# Reading the interface between a minibinder and an HMA domain protein

The surface this binder covered was mostly helical, a patch of aromatic and aliphatic side chains mixed with polar and positively charged ones. It belonged to an HMA domain-containing protein from Bacillota, and the sequence here may represent a single domain.

Target: MMIPVSKWDFIMKAVSVRSYLPGRIRLQSNRLVNNKSLSAQVYQYISSYKEIDTVEVNTVTGSVLLMYKPQILRSNRELAEIEHYIRTHVERRP

Starting minibinder, 63 residues: SKEERELEKKIKKVEKIIKKLIKKIKREEKKGSSPEIIAKLRRDLIFYNIARIHTKAELKQLQ

Here is the predicted structure of the unmutated complex.
């Protein structure tokens, strides 16, 4: 509710949604390029959710790939709300 | 500039949230709250630290 929406307000300009499929999301942040410390924190944050199966952070491209089982992710209200936001904000062209 | 002031304002907001989270974690630990409650708060703390780092990096590029 407030936390998922207002929480993301702080980093929305720095993060874009490259692609969405059920169970597979790719995000982009240019701040991750050549930034091992920030990339490690992003990895740690996302990996802290039991509902997420795979997280890959690429420090060369600034890409974050995450994979999950949609049924499991959607049982967590916070993650369900973020997944819905991501699905409606996919960037079509770079 | 207006852009710098907006970013400074966001940094101050994020730092305030971080302070509140640190205090809340201490209170919940003192109460003997479940590890799950404390883990969720610490997860949020990581998120806002990420946001702080992103926003400070944006400000630095303008200066």
């Amino acid at each position: 509710m407030m936390i998922p929406v207002s929480k993301w307000d702080f980093i929305m300009k720095a993060v874009s949604v490259r692609s969405y499929l059920p169970g597979r999301i790719r995000l982009q942040s240019n701040r991750l390029v050549n930034n091992k410390s920030l990339s490690a924190q992003v990895y740690q944050y996302i990996s802290s959710y039991k509902e997420i199966d795979t997280v890959e952070v690429n420090t060369v491209t600034g890409s974050v790939l995450l994979m999950y089982k949609p049924q499991i992710l959607r049982s967590n209200r916070e993650l369900a709300e973020i997944e819905h936001y991501i699905r409606t904000h996919v960037e079509r062209r770079p | 500039s207006k852009e710098e002031r907006e970013l400074e304002k966001k940094i101050k907001k994020v730092e305030k949230i971080i302070k509140k989270l640190i205090k809340k974690i201490k209170r919940e630990e003192k109460k003997g709250s479940s590890p799950e409650i404390i883990a969720k708060l610490r997860r949020d703390l990581i998120f806002y630290n990420i946001a702080r780092i992103h926003t400070k990096a944006e400000l630095k590029q303008l200066q």

The binder's second helix made most of the contacts, running from the target's Tyr45 and Ser48 past Leu38 to Arg31, while its first helix leaned on the target's Phe10. All structures and effects on binding were computed predictions, not measurements. Each mutant was made from, and compared with, the best design so far, called the template.

## Around the target's Tyr45

The R43M change was predicted to hurt binding severely. In the template, the binder's Arg43 lay against the target's Tyr45, Ser48 and Tyr49 and hydrogen-bonded to both the side chain and backbone of Ser48. Methionine is long and flexible but cannot donate such bonds, and the mutant had no reliable placement on the target.

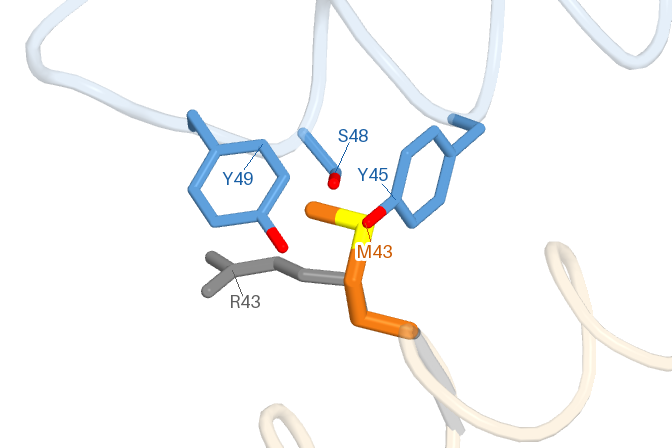
R43M laid onto the template's pose, with the old side chain gray, the new one orange and the target's Tyr45, Ser48 and Tyr49 blue. These views use one predicted model apiece and draw its polar contacts as dashes; the description keeps to bonds found in a majority of the models.

Relative to the template, R43Y greatly weakened the modelled association. A ring might seem a good neighbour for the target's tyrosines, but no convincing complex emerged. Its hydroxyl probably could not reproduce arginine's hydrogen bonding.

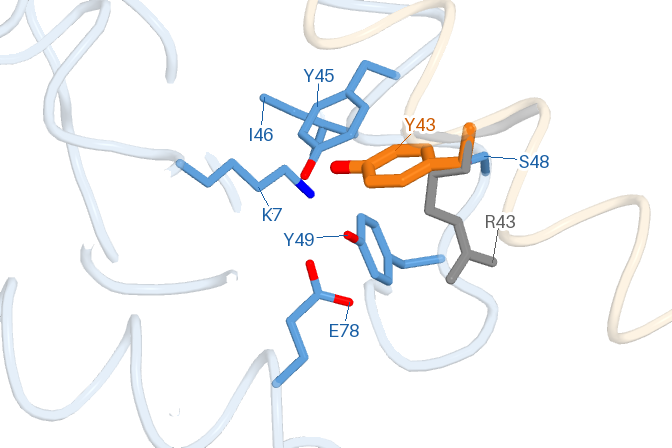
R43Y overlaid on the template's pose near the target's Tyr45, Ser48 and Tyr49.

Predicted binding with R43W also worsened sharply, leaving the binder's position uncertain. With methionine and both aromatics faring so poorly, bulk alone seemed insufficient here, and the template kept Arg43.

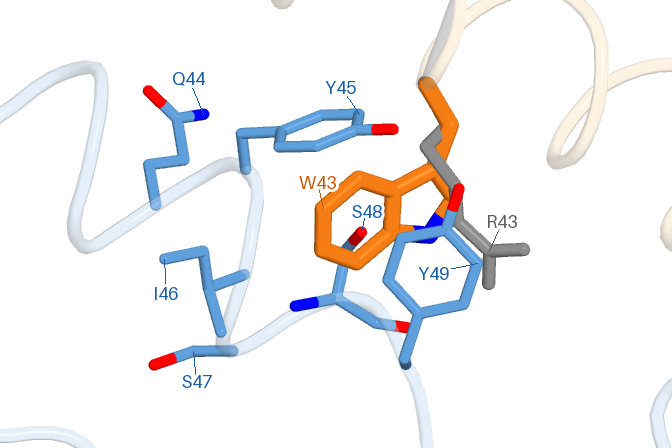
R43W placed on the template's pose beside the target's Gln44 through Tyr49.

With F47P, recognition of the target was expected to deteriorate. The binder's Phe47 had nestled among the target's Lys7, Trp8, Ile11 and Tyr45, and the mutant could not be placed with confidence. Proline removes the ring and tends to disrupt helices, so either effect could have contributed.

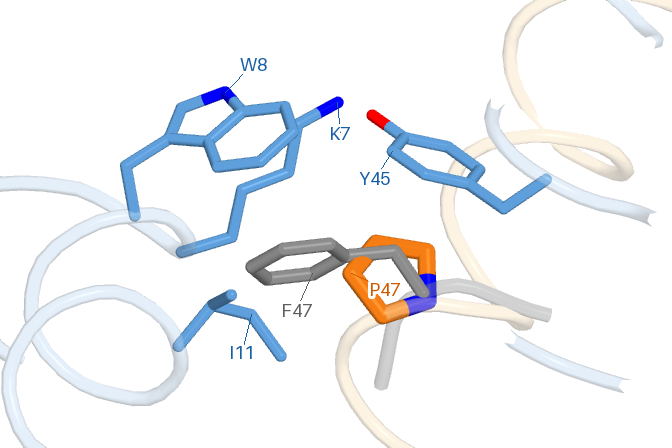
F47P among the target's Lys7, Trp8, Ile11 and Tyr45.

The I50E change badly hurt computed binding. The binder's Ile50 had sat against the target's Leu38, Gln41, Val42 and Tyr45, a largely nonpolar site. Glutamate gave no dependable complex, plausibly because burying a charge there would cost it its surrounding water.

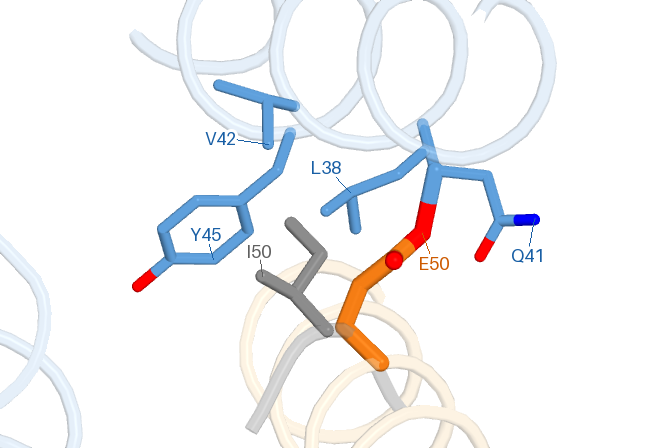
I50E facing the target's Leu38, Gln41, Val42 and Tyr45.

## Beside the target's Phe10

Compared with the template, V14L with Y48R left the predicted association about the same. The binder's Val14 had touched the target's Phe10, and its Tyr48 both Lys7 and Phe10, but neither replacement kept a steady contact. Elsewhere in the binder, Lys13 and Ile17 left Phe10 and Asp44 lost its salt bridge to Lys7, while Phe47 and His54 picked up Phe10, perhaps compensating. Neither edit was kept.

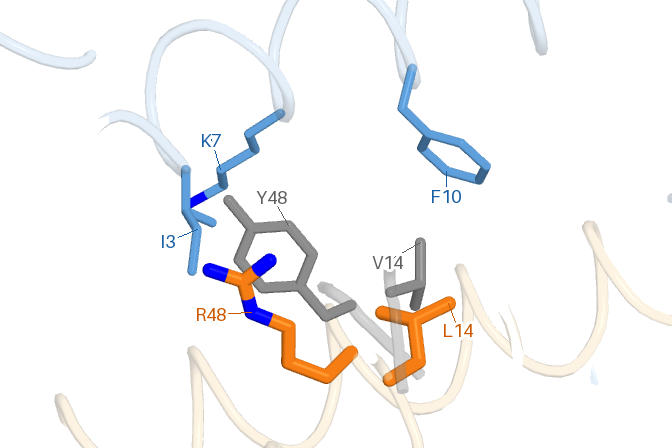
V14L and Y48R with the target's Ile3, Lys7 and Phe10.

Modelled binding with A51M improved. The binder's small Ala51 had only grazed the target's Phe10 and Ile11, whereas methionine reached far enough to rest on Phe10. That ring also gained contact with the binder's Phe47, Ile50 and His54 while losing Lys13, Val14 and Ile17. The flexible, nonpolar side chain seemed to complete a seat for it on the second helix, and this mutant became the template.

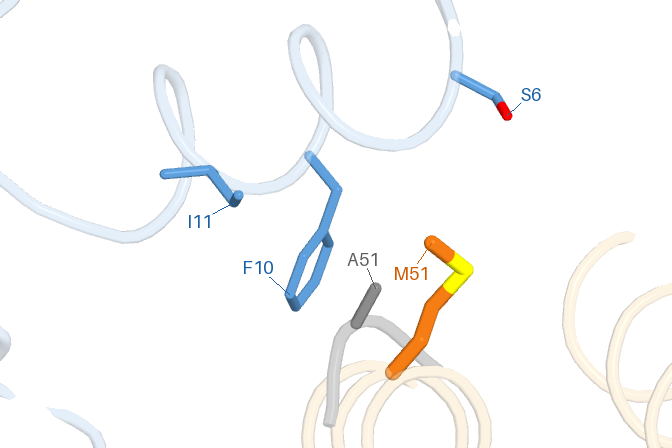
A51M beside the target's Ser6, Phe10 and Ile11.

## Near the target's Arg31 and Asn35

With A57D, recognition was predicted to continue essentially unaltered. The binder's Ala57 had just brushed the target's Arg31, and aspartate merely skimmed Arg31 and Asn35. Its charge suited the neighbourhood, but it may have been too short to use it, and the edit was dropped.

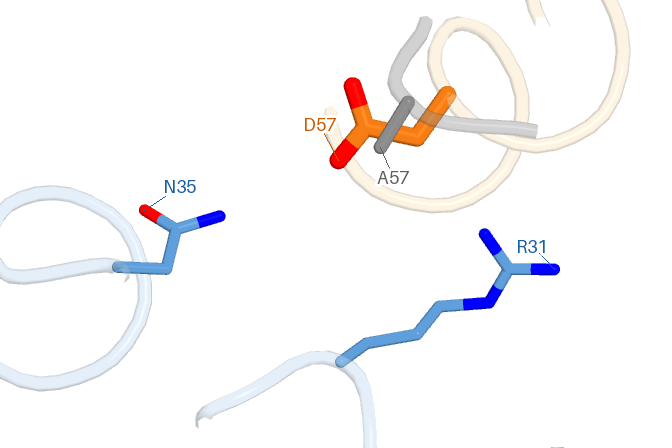
A57D near the target's Arg31 and Asn35.

The combined A57E and Q61D change helped predicted binding. Both original residues made only glancing contact with the target's Arg31 in this template. Now the binder's Glu57 hydrogen-bonded to the target's Asn35, and its Asp61 formed a salt bridge with Arg31. Glutamate's reach and aspartate's charge were both plausible contributors, though this mutant could not separate them. Both edits entered the template.

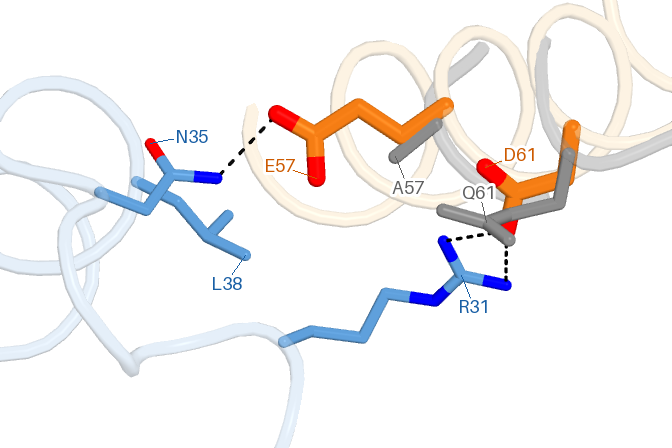
A57E and Q61D with the target's Arg31, Asn35 and Leu38.

Against the new template, K40R with H54F did not appreciably alter the computed association. Neither lysine nor arginine at binder position 40 engaged the target steadily. Phe54 kept histidine's contacts with the target's Phe10, Ala14 and Arg31 and added Leu38, suggesting that either ring could fit. The template stayed as it was.

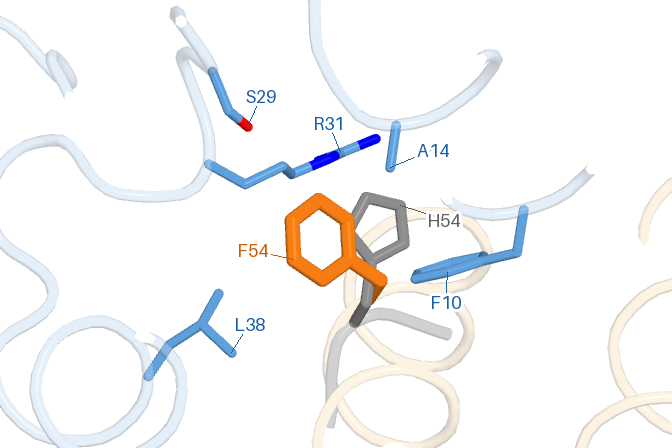
H54F among the target's Phe10, Ala14, Arg31 and Leu38.

## Across the hydrophobic centre and its polar rim

Predicted binding with F47D worsened drastically. The binder's Phe47 had been bridging the target's Lys7, Phe10, Ile11 and Tyr45, and with aspartate no trustworthy arrangement was found. Despite the nearby lysine, a small charged group was apparently no substitute for a broad nonpolar face.

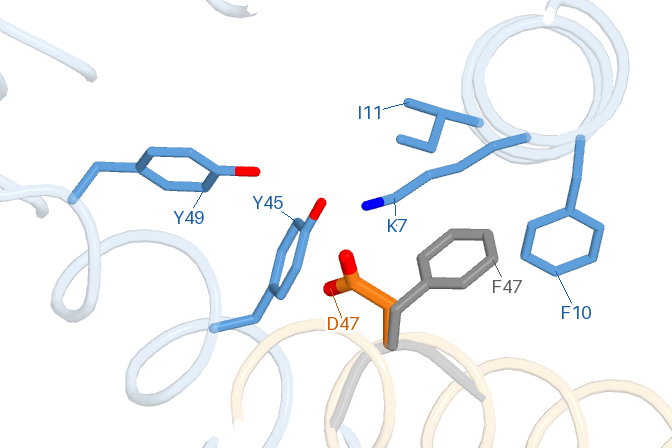
F47D superimposed on the template's pose amid the target's Lys7, Phe10, Ile11 and Tyr45.

With D61E, recognition was expected to stay much the same. Either acid formed a salt bridge with the target's Arg31, whose flexible side chain could presumably accommodate the difference in length. The template retained Asp61.

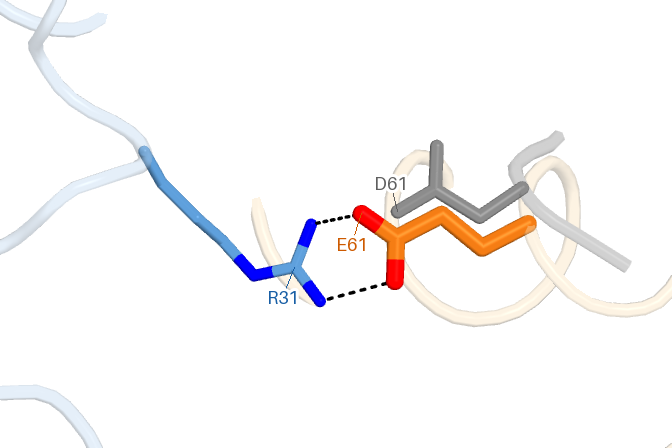
D61E opposite the target's Arg31.

The paired I46Y and D61Q change hurt modelled binding. The binder's Tyr46 preserved isoleucine's contacts with the target's Gln44 and Tyr45 and added a hydrogen bond to Gln44. Its Gln61, however, offered the target's Arg31 a hydrogen bond in place of a salt bridge, and its Asp44 lost the bridge to the target's Lys7.

New contacts from the binder's Asn49, Ile50 and His54, to the target's Gln41, Leu38 and Arg31 respectively, did not make up the difference. The lost charge pairs may have mattered more, but neither edit could be blamed alone, and both were discarded.

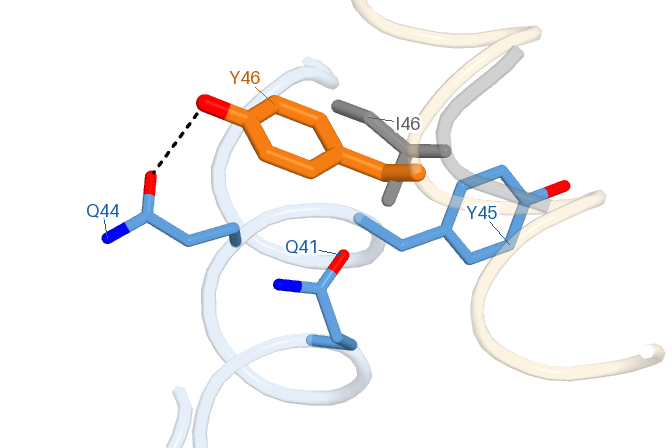
I46Y beside the target's Gln41, Gln44 and Tyr45.

Relative to the template, I53Q strengthened the predicted association. The binder's Ile53 had simply leaned on the target's Leu38. Glutamine maintained that contact and hydrogen-bonded to the target's Ser37 and Gln41. A carbon stem with an amide tip appeared well suited to this boundary between nonpolar and polar surface, and the edit was carried forward.

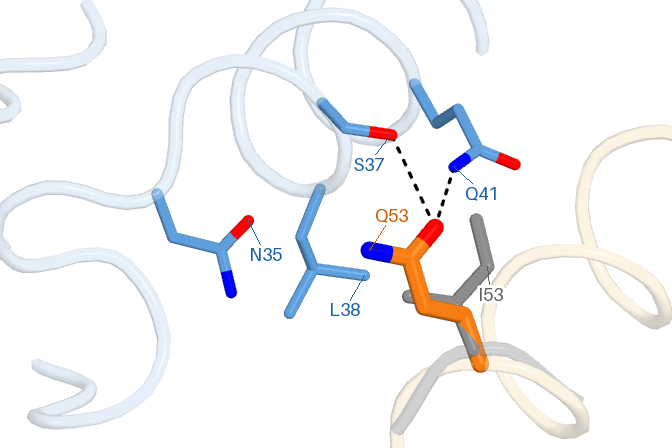
I53Q with the target's Asn35, Ser37, Leu38 and Gln41.

Computed binding with I17A and I50Q worsened greatly, and the binder had no well-defined position. Its Ile17 had no consistent target contact in the template, whereas Ile50 fitted against the target's Gln41, Val42 and Tyr45. The earlier I50E result made polarity at position 50 the likelier cause, although shrinking Ile17 might also have disturbed the binder's fold. Neither edit was retained.

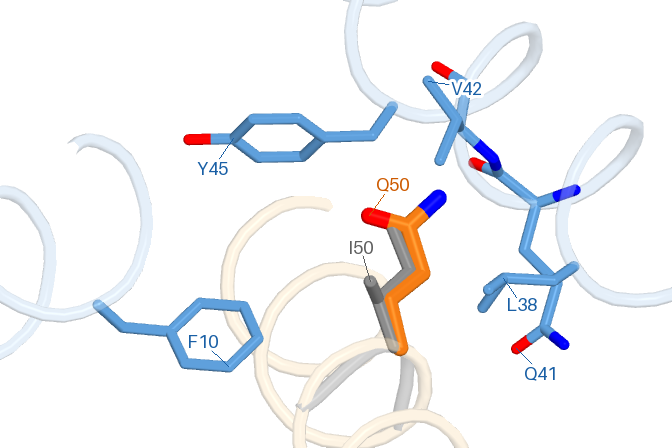
I50Q laid over the template's pose near the target's Gln41, Val42 and Tyr45.

## At the margins of the interface

With Y48F, predicted recognition continued about as before. The binder's Tyr48 only grazed the target's Ile3, and phenylalanine made no lasting contact, so the hydroxyl seemed to contribute little. The template kept tyrosine.

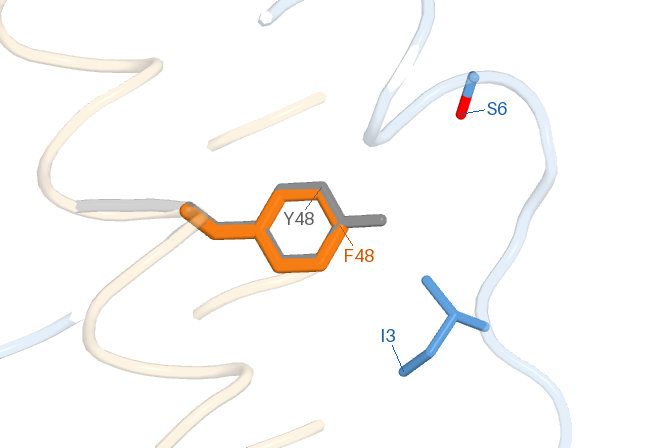
Y48F near the target's Ile3 and Ser6.

The E58G change was roughly neutral for modelled binding and was not adopted. Binder position 58 scarcely met the target's Arg31 with either residue, while neighbouring Glu57 gained contact with that arginine. Merely lying near a positive charge had apparently not made Glu58 important.

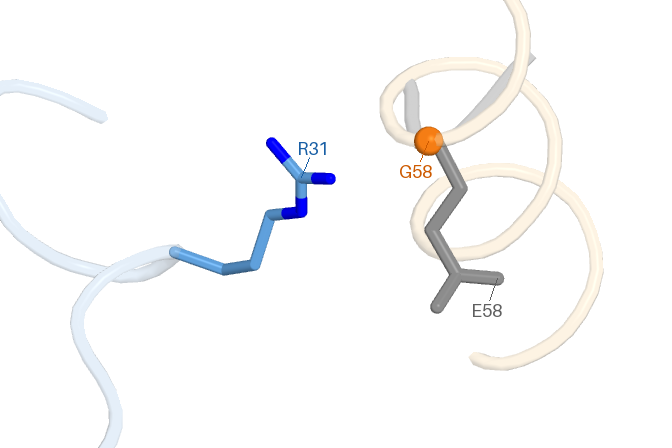
E58G near the target's Arg31.

## The whole binding surface

The best design carried A51M, I53Q, A57E and Q61D. It had a confidently modelled interface and was predicted to bind far better than the start.

Final sequence: SKEERELEKKIKKVEKIIKKLIKKIKREEKKGSSPEIIAKLRRDLIFYNIMRQHTKEELKDLQ

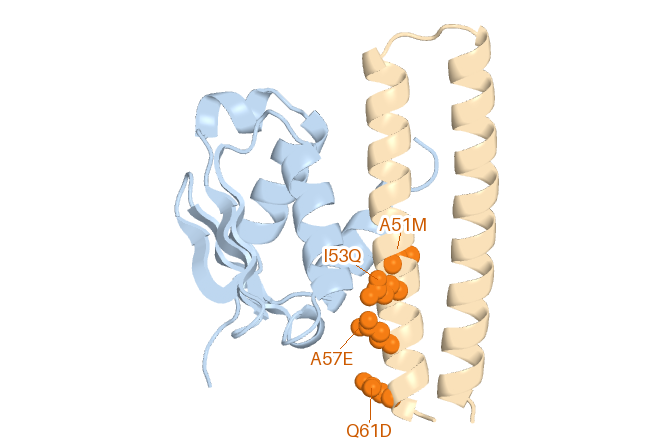
The whole final complex, with the target pale blue, the binder pale orange and side chains that differ from the start as orange spheres.

The predictions favored a binder that worked through its second helix. At the centre, they favored nonpolar side chains: Phe47 spanning the target's Phe10, Ile11 and Tyr45, Ile50 against Val42 and Tyr45, and Met51 on Phe10. The binder's Ile46 and a ring at position 54 extended that packing.

Around this centre, they favored polar groups that reached specific partners: the binder's Arg43 for the target's Ser48, and Gln53 for Ser37 and Gln41. Glu57, bonding to the target's Asn35, was favored together with either acid at position 61 for Arg31, while the binder's Asp44 paired with Lys7 but was never edited.

The changes to avoid, by these predictions, were replacing Arg43 with hydrophobic or aromatic bulk, putting proline or aspartate at position 47, and placing an acid, or probably any strongly polar group, at position 50. Giving up the negative charge at position 61 also looked risky, though that was tested only alongside another edit.